# Nanobody replacements at the surface of a Novosphingobium response regulator

Target, a response regulator from an unclassified Novosphingobium: MLVVEDSILVAMAIEDALIDRGMDVAVATTLTAATSLVAQRAPRAALLDLQLPDGNTLDLARQLYDQGCAVAFSSAFDAEAVPPSHAFAAQFQKPASPDLLCDWVVASLTKV

Starting nanobody, numbered sequentially along the chain: EVQLVESGGGLVQAGGSLRLSCVASGIIDMDNYLAWYRQPPGNERDWVATIFLGYPQYADSVKGRFTVSRDNAKNTLYLQMNSLEPEDTATYYCWDQFNQIWGQGTLVTVSS

This is the structural model for those sequences.
């Protein structure tokens, strides 16, 4: 499970909720770090902040989806929109509770 | 295999109301991430509303006027549309993110 979130406090809250659900979690706070983690190990699910300090996650999301990964975006409500080309991903407008995001991850990983 | 069929579209006067239905023809998991999109004539498909585990999200253009809900016993997703405006004229599609399946669409025409 990959969490890509530029806010360390938000990332830790999501990570803690995922660990409480019994998941092995990798966290990245930049696009560069996330890209390195994906290159080392393909995750089964990913929660992606749409915008990071060093770029957006749109291309990474496509790559992950093409590899069979379940993908969700976390986006700011009025400044960022997930484009229609990325409808393959779920989207959650900030603020979204860590528990809701974890419920989506668990539900996605129990689907075939 | 899951198939989605929308119904309930039609011609309605501005200020009127309509309820759209989306019936799944396979086994729907109660944990599915479900959404309504719409495509105005000559335009791209736009996100309208999402429901996941009873937690709805809405596009700003429909907040306070539209309500998404689901009836798990009937495998049906609903969109209650109130205070309709001519700008709401579109083909409305339901979307199942987990199965990556679109419905065929139902046309809503709002006359001034």
């Amino acid at each position: 499970m990959l969490v890509v979130e530029d806010s360390i406090l938000v990332a830790m809250a999501i990570e803690d909720a995922l660990i409480d659900r019994g998941m092995d979690v990798a966290v990245a706070t930049t696009l560069t770090a996330a890209t390195s983690l994906v290159a080392q190990r393909a995750p089964r699910a990913a929660l992606l902040d749409l915008q990071l300090p060093d770029g957006n996650t749109l291309d990474l999301a496509r790559q992950l989806y093409d590899q069979g990964c379940a993908v969700a975006f976390s986006s700011a409500f009025d400044a960022e929109a997930v484009p229609p080309s990325h409808a393959f991903a779920a989207q959650f407008q900030k603020p979204a509770s860590p528990d809701l995001l974890c419920d989506w991850v668990v539900a996605s990983l129990t689907k075939v | 295999e899951v198939q989605l069929v929308e119904s309930g579209g039609g011609l309605v006067q501005a200020g009127g109301s309509l309820r759209l239905s989306c019936v799944a023809s396979g086994i729907i998991d109660m944990d599915n991430y479900l959404a309504w999109y719409r495509q105005p004539p000559g335009n791209e498909r736009d996100w309208v509303a999402t429901i996941f585990l009873g937690y709805p999200q809405y596009a700003d253009s429909v907040k306070g006027r539209f309500t998404v809900s689901r009836d798990n016993a009937k495998n049906t997703l609903y969109l209650q549309m109130n205070s309709l405006e001519p700008e709401d004229t579109a083909t409305y599609y339901c979307w199942d993110q987990f199965n990556q399946i679109w419905g065929q669409g139902t046309l809503v025409t709002v006359s001034s």

All structures and binding outcomes here are computer predictions, not measurements.

## The CDR loops and the target's hydrophobic surface

Candidate 1 carries p.Phe52Ile, p.Tyr55His and p.Tyr58Leu in CDR2. Phe52 packs against target Phe92, Leu100, Asp103 and Trp104, Tyr55 meets target Leu100, and Tyr58 grazes target Gln93. The candidate scores far below the starting design, which remains the reference (the best so far). No reliable pose emerges, possibly because isoleucine cannot cover the surface that the phenyl ring does.

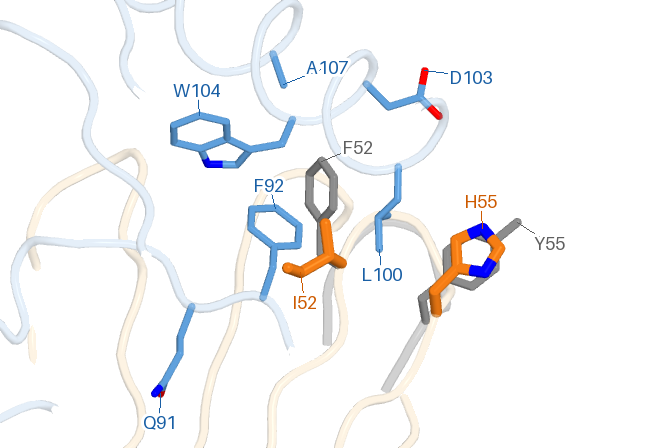
Replacements p.Phe52Ile and p.Tyr55His near target Phe92, Leu100 and Trp104, with old side chains gray, new ones orange and target residues blue. Here and below, any dashes link polar atoms that lie close in one sampled model; the description keeps to bonds found in a majority of the models.

Candidate 2 combines p.Gln57Met, p.Phe98Ile and p.Gln100Trp. Gln57 hydrogen-bonds to the backbone of target Gln91 and Gln93, Phe98 rests on target Trp104, Ala107 and Lys111, and Gln100 bonds to target Tyr65 and the Phe88 backbone. Predicted affinity is far lower. The placement is uncertain, and losing both glutamine amides is a plausible cause.

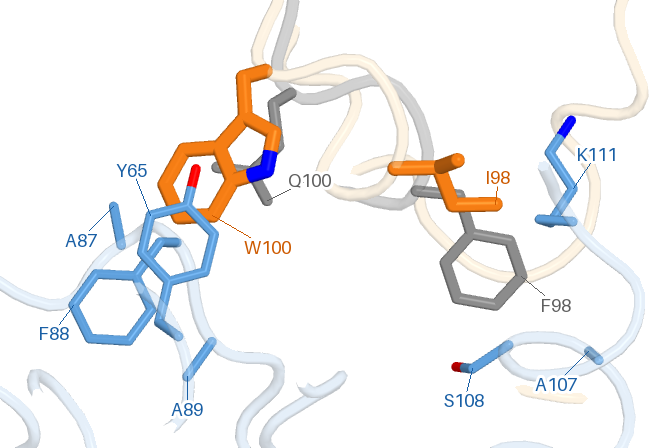
Replacements p.Gln100Trp and p.Phe98Ile overlaid on the reference pose, near target Tyr65, Phe88 and Ala107.

Candidate 3 introduces p.Asn32Arg, p.Tyr33Leu and p.Phe52Trp. Asn32 brushes target Lys111, while Tyr33, beside Phe52's patch, packs on target Ala90 and Phe92 and bonds to the Gln91 backbone. This combination ranks far worse and yields no trustworthy complex. Leucine lacks tyrosine's hydroxyl, tryptophan may crowd the patch, and arginine may repel the lysine.

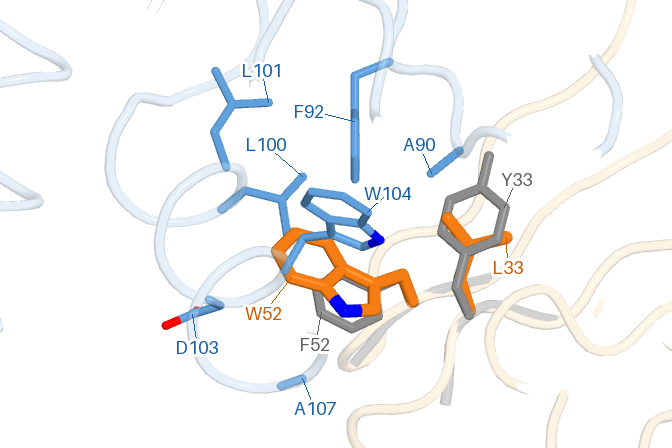
Replacements p.Phe52Trp and p.Tyr33Leu overlaid on the reference pose, near target Ala90, Phe92 and Trp104.

## The rim around target Lys111 and Leu100

In candidate 4, p.Asp29Ile and p.Asn32Asp alter residues that only skim target Lys111, and p.Gly54Asp alters one with no stable contact. Predicted affinity rises, and this becomes the reference. Asp32 forms a salt bridge with target Lys111, the likeliest contributor, since Ile29 and Asp54 make no lasting contact. Nanobody Tyr37 also gains target Ala87, while nanobody Asp31 loses target Ala107.

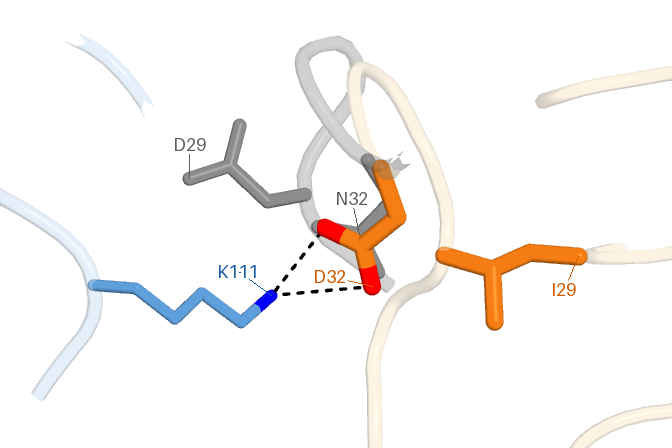
Replacements p.Asn32Asp and p.Asp29Ile beside target Lys111.

Candidate 5 adds p.Met30Glu, p.Tyr55His and p.Asn99Arg. Met30 has no regular partner, Tyr55 lies against target Leu100, and Asn99 just reaches target Lys111. The candidate scores above the reference and takes its place. His55 keeps the leucine contact, Glu30 stays free, and nanobody Asp60 now meets target Asp78. Arg99 brings a like charge near target Lys111, so the contacts do not readily explain the gain.

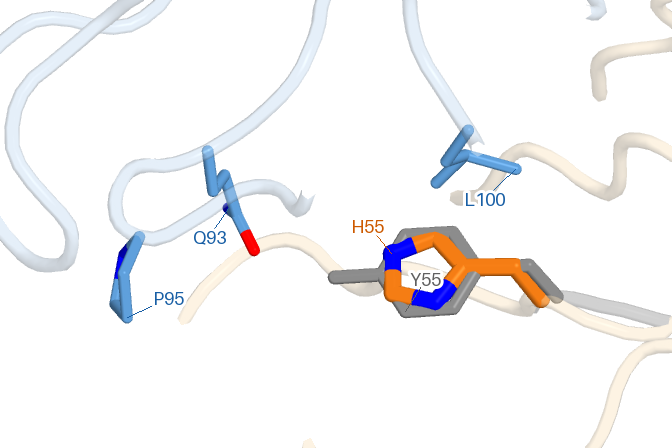
Replacement p.Tyr55His near target Gln93, Pro95 and Leu100.

## Backbone hydrogen bonds and central packing

Candidate 6 carries p.Leu53Lys, p.Gln97Tyr and p.Gln100Phe. Leu53 touches target Asp103. Both glutamines bond to the target's Phe88 backbone, Gln97 also bonding to target Trp104 and packing on target Ala89 and Ala90, and Gln100 bonding to target Tyr65. It is predicted to bind far worse. No dependable pose is found; bulky rings probably cannot reproduce the amides' bonding geometry.

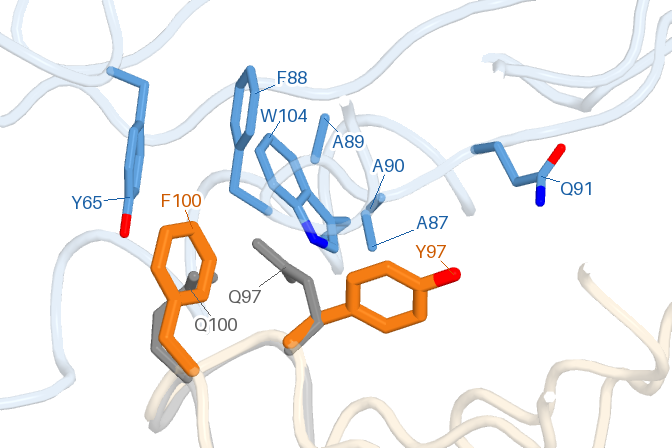
Replacements p.Gln97Tyr and p.Gln100Phe overlaid on the reference pose, near target Tyr65, Phe88 and Trp104.

Candidate 7 makes p.Tyr33Asp, p.Leu53Trp and p.Phe98Lys. Tyr33 and Phe98 both pack on target Trp104 here, and Leu53 on target Asp103. Predicted affinity falls sharply, and the docking is unresolved. Charges in place of two rings likely suit this hydrophobic surface poorly.

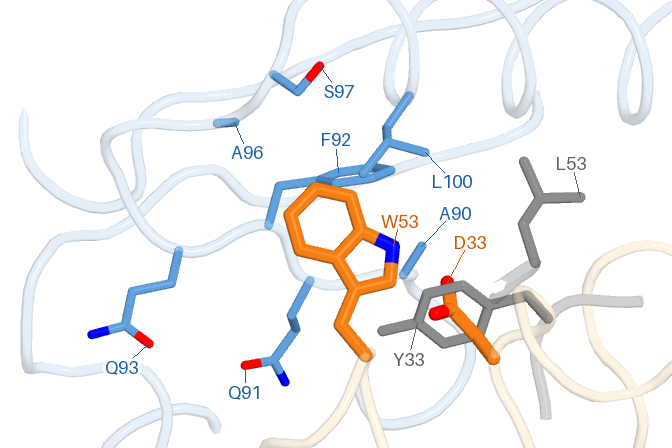
Replacements p.Tyr33Asp and p.Leu53Trp near target Ala90, Phe92 and Leu100.

Candidate 8 pairs p.Phe52Tyr, at the ring contacting target Phe92 and Trp104, with p.Gln57Val and p.Gln97Leu, at two glutamines that bond to the target backbone. It ranks far worse, without a credible pose. Valine and leucine side chains cannot hydrogen-bond, and tyrosine's hydroxyl may fit the patch badly.

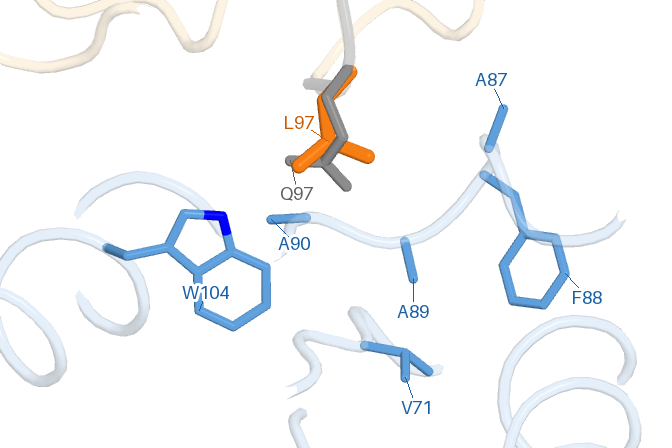
Replacement p.Gln97Leu overlaid on the reference pose, near target Phe88, Ala90 and Trp104.

Candidate 9 changes the same glutamines with p.Gln57Tyr and p.Gln97Met, and adds p.His55Met at the contact with target Leu100. The result scores far below the reference, and its orientation is uncertain. Methionine is close to glutamine in size, which suggests that filling the space at 97 is insufficient, although the other replacements may contribute.

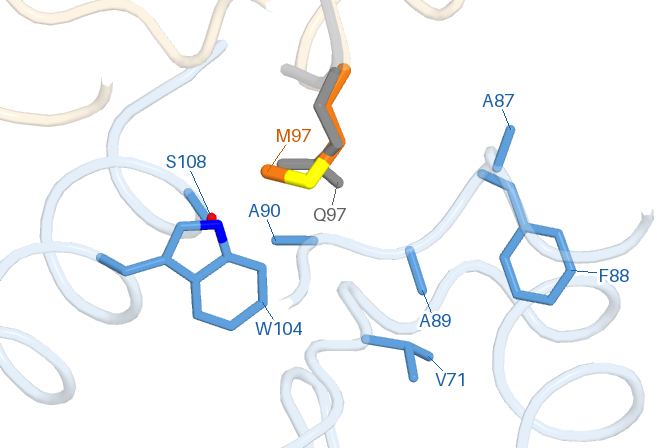
Replacement p.Gln97Met overlaid on the reference pose, near target Phe88, Ala89 and Trp104.

Candidate 10 combines p.Tyr33Phe, p.Phe52Asn and p.Tyr58Phe. Tyr33 bonds to the target's Gln91 backbone and shares target Phe92 and Trp104 with Phe52, while Tyr58 bonds through its own backbone to target Gln93. Predicted affinity is much lower, with no settled complex. Losing the hydroxyl at 33 or the ring at 52 could account for this.

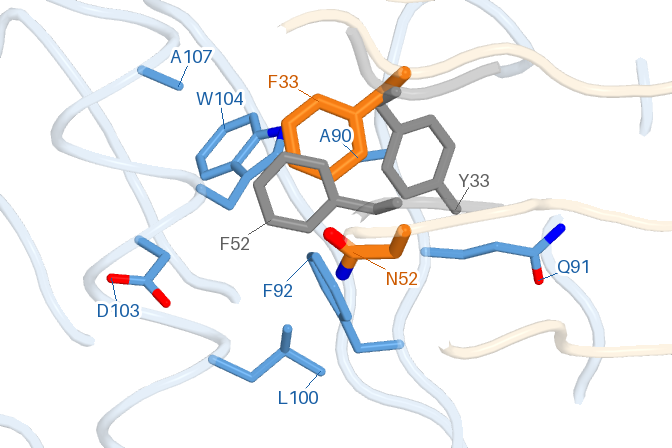
Replacements p.Tyr33Phe and p.Phe52Asn overlaid on the reference pose, near target Gln91, Phe92 and Trp104.

## CDR2 and CDR3 along the target helix

Candidate 11 introduces p.His55Tyr, p.Pro56Leu and p.Phe98Ile. His55 contacts target Leu100, Pro56 has no steady partner, and Phe98 covers target Trp104, Ala107 and Lys111. It is predicted to bind better and becomes the reference. The restored Tyr55 packs on target Phe92 and Leu100 and bonds to the Gln93 backbone. Ile98 lies on target Ala107, Ser108 and Lys111, nanobody Gln97 now packs on target Trp104, and Leu56 remains unengaged. These gains may outweigh the loss of nanobody Gln57's backbone bonds and of nanobody Trp47's contact with target Gln91. Ile98 is evidently tolerated, pointing to the glutamine replacements in candidate 2.

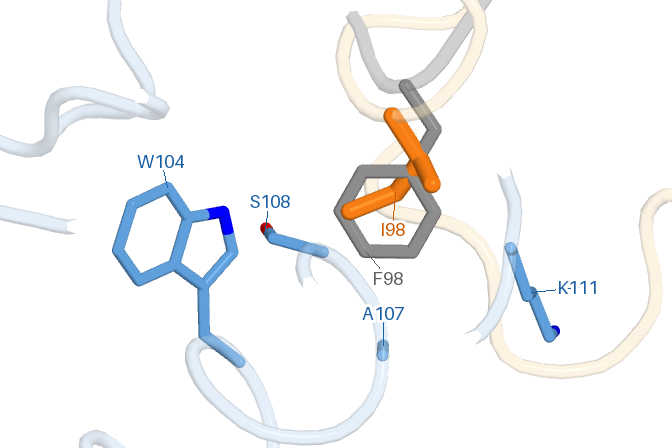
Replacement p.Phe98Ile near target Trp104, Ala107, Ser108 and Lys111.

Candidate 12 applies p.Tyr33Ser, p.Phe52Trp and p.Tyr55Ala to three rings that all touch target Phe92. Predicted affinity drops steeply. No convincing pose remains, probably because serine and alanine leave gaps that a larger ring at 52 cannot fill.

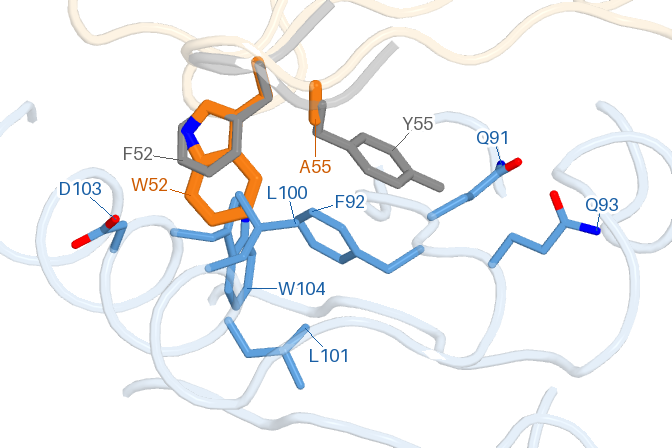
Replacements p.Phe52Trp and p.Tyr55Ala overlaid on the reference pose, near target Phe92, Gln93 and Leu100.

Candidate 13 carries p.Tyr33Pro, p.Leu53Phe and p.Ile98Val. Tyr33 spans target Ala90 to Phe92 and Trp104, Leu53 meets target Asp103, and Ile98 sits by target Ala107. It ranks far worse and cannot be placed reliably. Proline is the main suspect, as it removes the ring and hydroxyl and constrains the backbone.

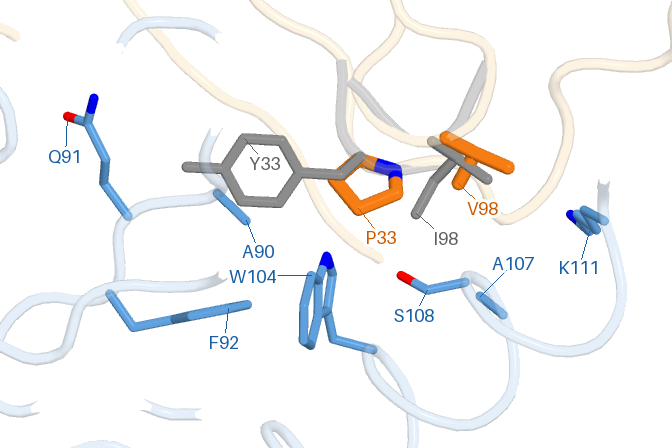
Replacements p.Ile98Val and p.Tyr33Pro overlaid on the reference pose, near target Phe92, Trp104 and Ala107.

## Contacts from target Phe88 to Lys111

Candidate 14 makes p.Asp32Asn, p.Tyr55Asn and p.Arg99Asn. Asp32 and Arg99 both engage target Lys111, and Tyr55 links target Phe92, Gln93 and Leu100. The candidate scores below the reference. The salt bridge disappears, Asn55 keeps only target Leu100, and Asn99 grazes target Lys111 and Val112. Nanobody Glu44 also loses target Pro84. Nanobody Gln57 regains its backbone bonds, apparently without making up for these losses.

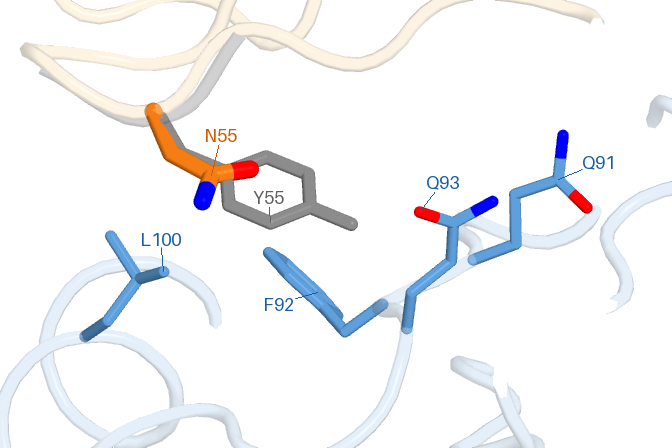
Replacement p.Tyr55Asn near target Phe92, Gln93 and Leu100.

Candidate 15 enlarges three side chains with p.Tyr33Trp, p.Leu53Tyr and p.Gln57Tyr. Tyr33 bonds to the target's Gln91 backbone, while Leu53 and Gln57 pack on target Asp103 and Gln93, respectively. Predicted affinity is far lower. Trp33 retains the packing but loses the hydrogen bond, and Tyr53 still meets target Asp103. Tyr57 reaches target Asp78 and Ala79 and bonds to target Gln93, and nanobody Asp60 gains a bond to target Glu80. The bond at 33 may matter more than these additions, though its effect is not isolated.

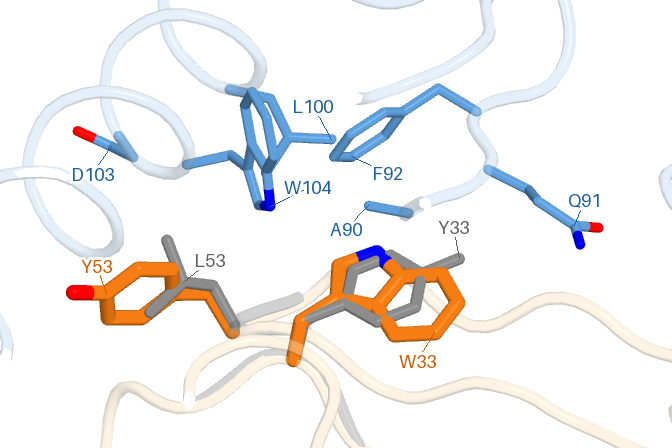
Replacements p.Tyr33Trp and p.Leu53Tyr near target Gln91, Phe92 and Asp103.

Candidate 16 changes CDR3 with p.Gln97Asn, p.Ile98Phe and p.Arg99Asn. Gln97 bonds to target Phe88 and Trp104 and packs on target Ala89, Ala90 and Trp104, while Ile98 and Arg99 both touch target Lys111. It is predicted to bind worse. Asn97 preserves the hydrogen bonds but packs only on target Ala90, and Asn99 hardly reaches the lysine. Phe98 adds target Trp104, and nanobody Trp95 adds target Phe88. The shorter side chains at 97 and 99 may fit less snugly.

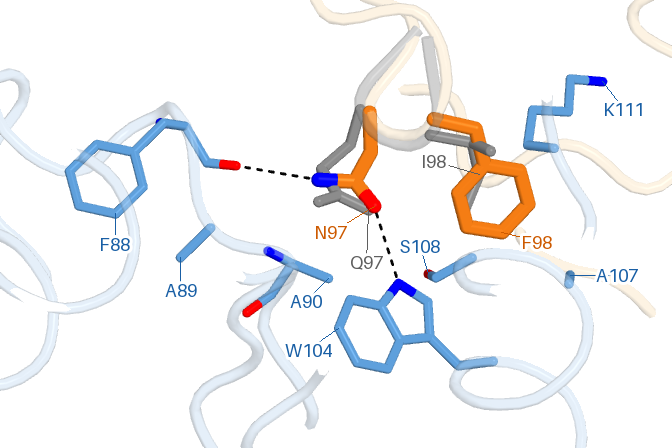
Replacements p.Gln97Asn and p.Ile98Phe near target Phe88, Ala90 and Trp104.

## The complete interface

Candidate 11 is the best overall, ranking far better than the start, with a confidently predicted interface. It retains p.Asp29Ile, p.Met30Glu, p.Asn32Asp, p.Gly54Asp, p.Pro56Leu, p.Phe98Ile and p.Asn99Arg.

Final nanobody: EVQLVESGGGLVQAGGSLRLSCVASGIIIEDDYLAWYRQPPGNERDWVATIFLDYLQYADSVKGRFTVSRDNAKNTLYLQMNSLEPEDTATYYCWDQIRQIWGQGTLVTVSS

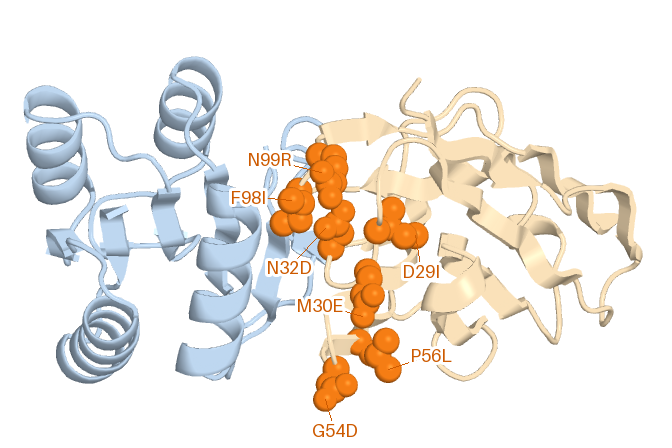
The final complex, with the target pale blue, the nanobody pale orange and side chains that differ from the start as orange spheres.

Because replacements come in groups, preferences at single positions are inferences. The predictions favor nanobody Tyr33, Phe52 and Tyr55 over the target's Phe92, Leu100 and Trp104 surface, with the tyrosines also bonding to its backbone. They favor glutamines at nanobody 97 and 100 for hydrogen bonds to target Phe88, Trp104 and Tyr65, and an acid at 32 opposite target Lys111. Position 98 accommodates isoleucine or phenylalanine against the target helix, and 55 tolerates histidine.

Every candidate that replaces Tyr33, Phe52, Leu53, Gln57 or Gln100 ranks far worse, so these are best kept. The predictions also argue against trading Gln97's amide for a hydrophobic or aromatic side chain, placing charge on the central hydrophobic surface, or adding bulk at the cost of a backbone hydrogen bond.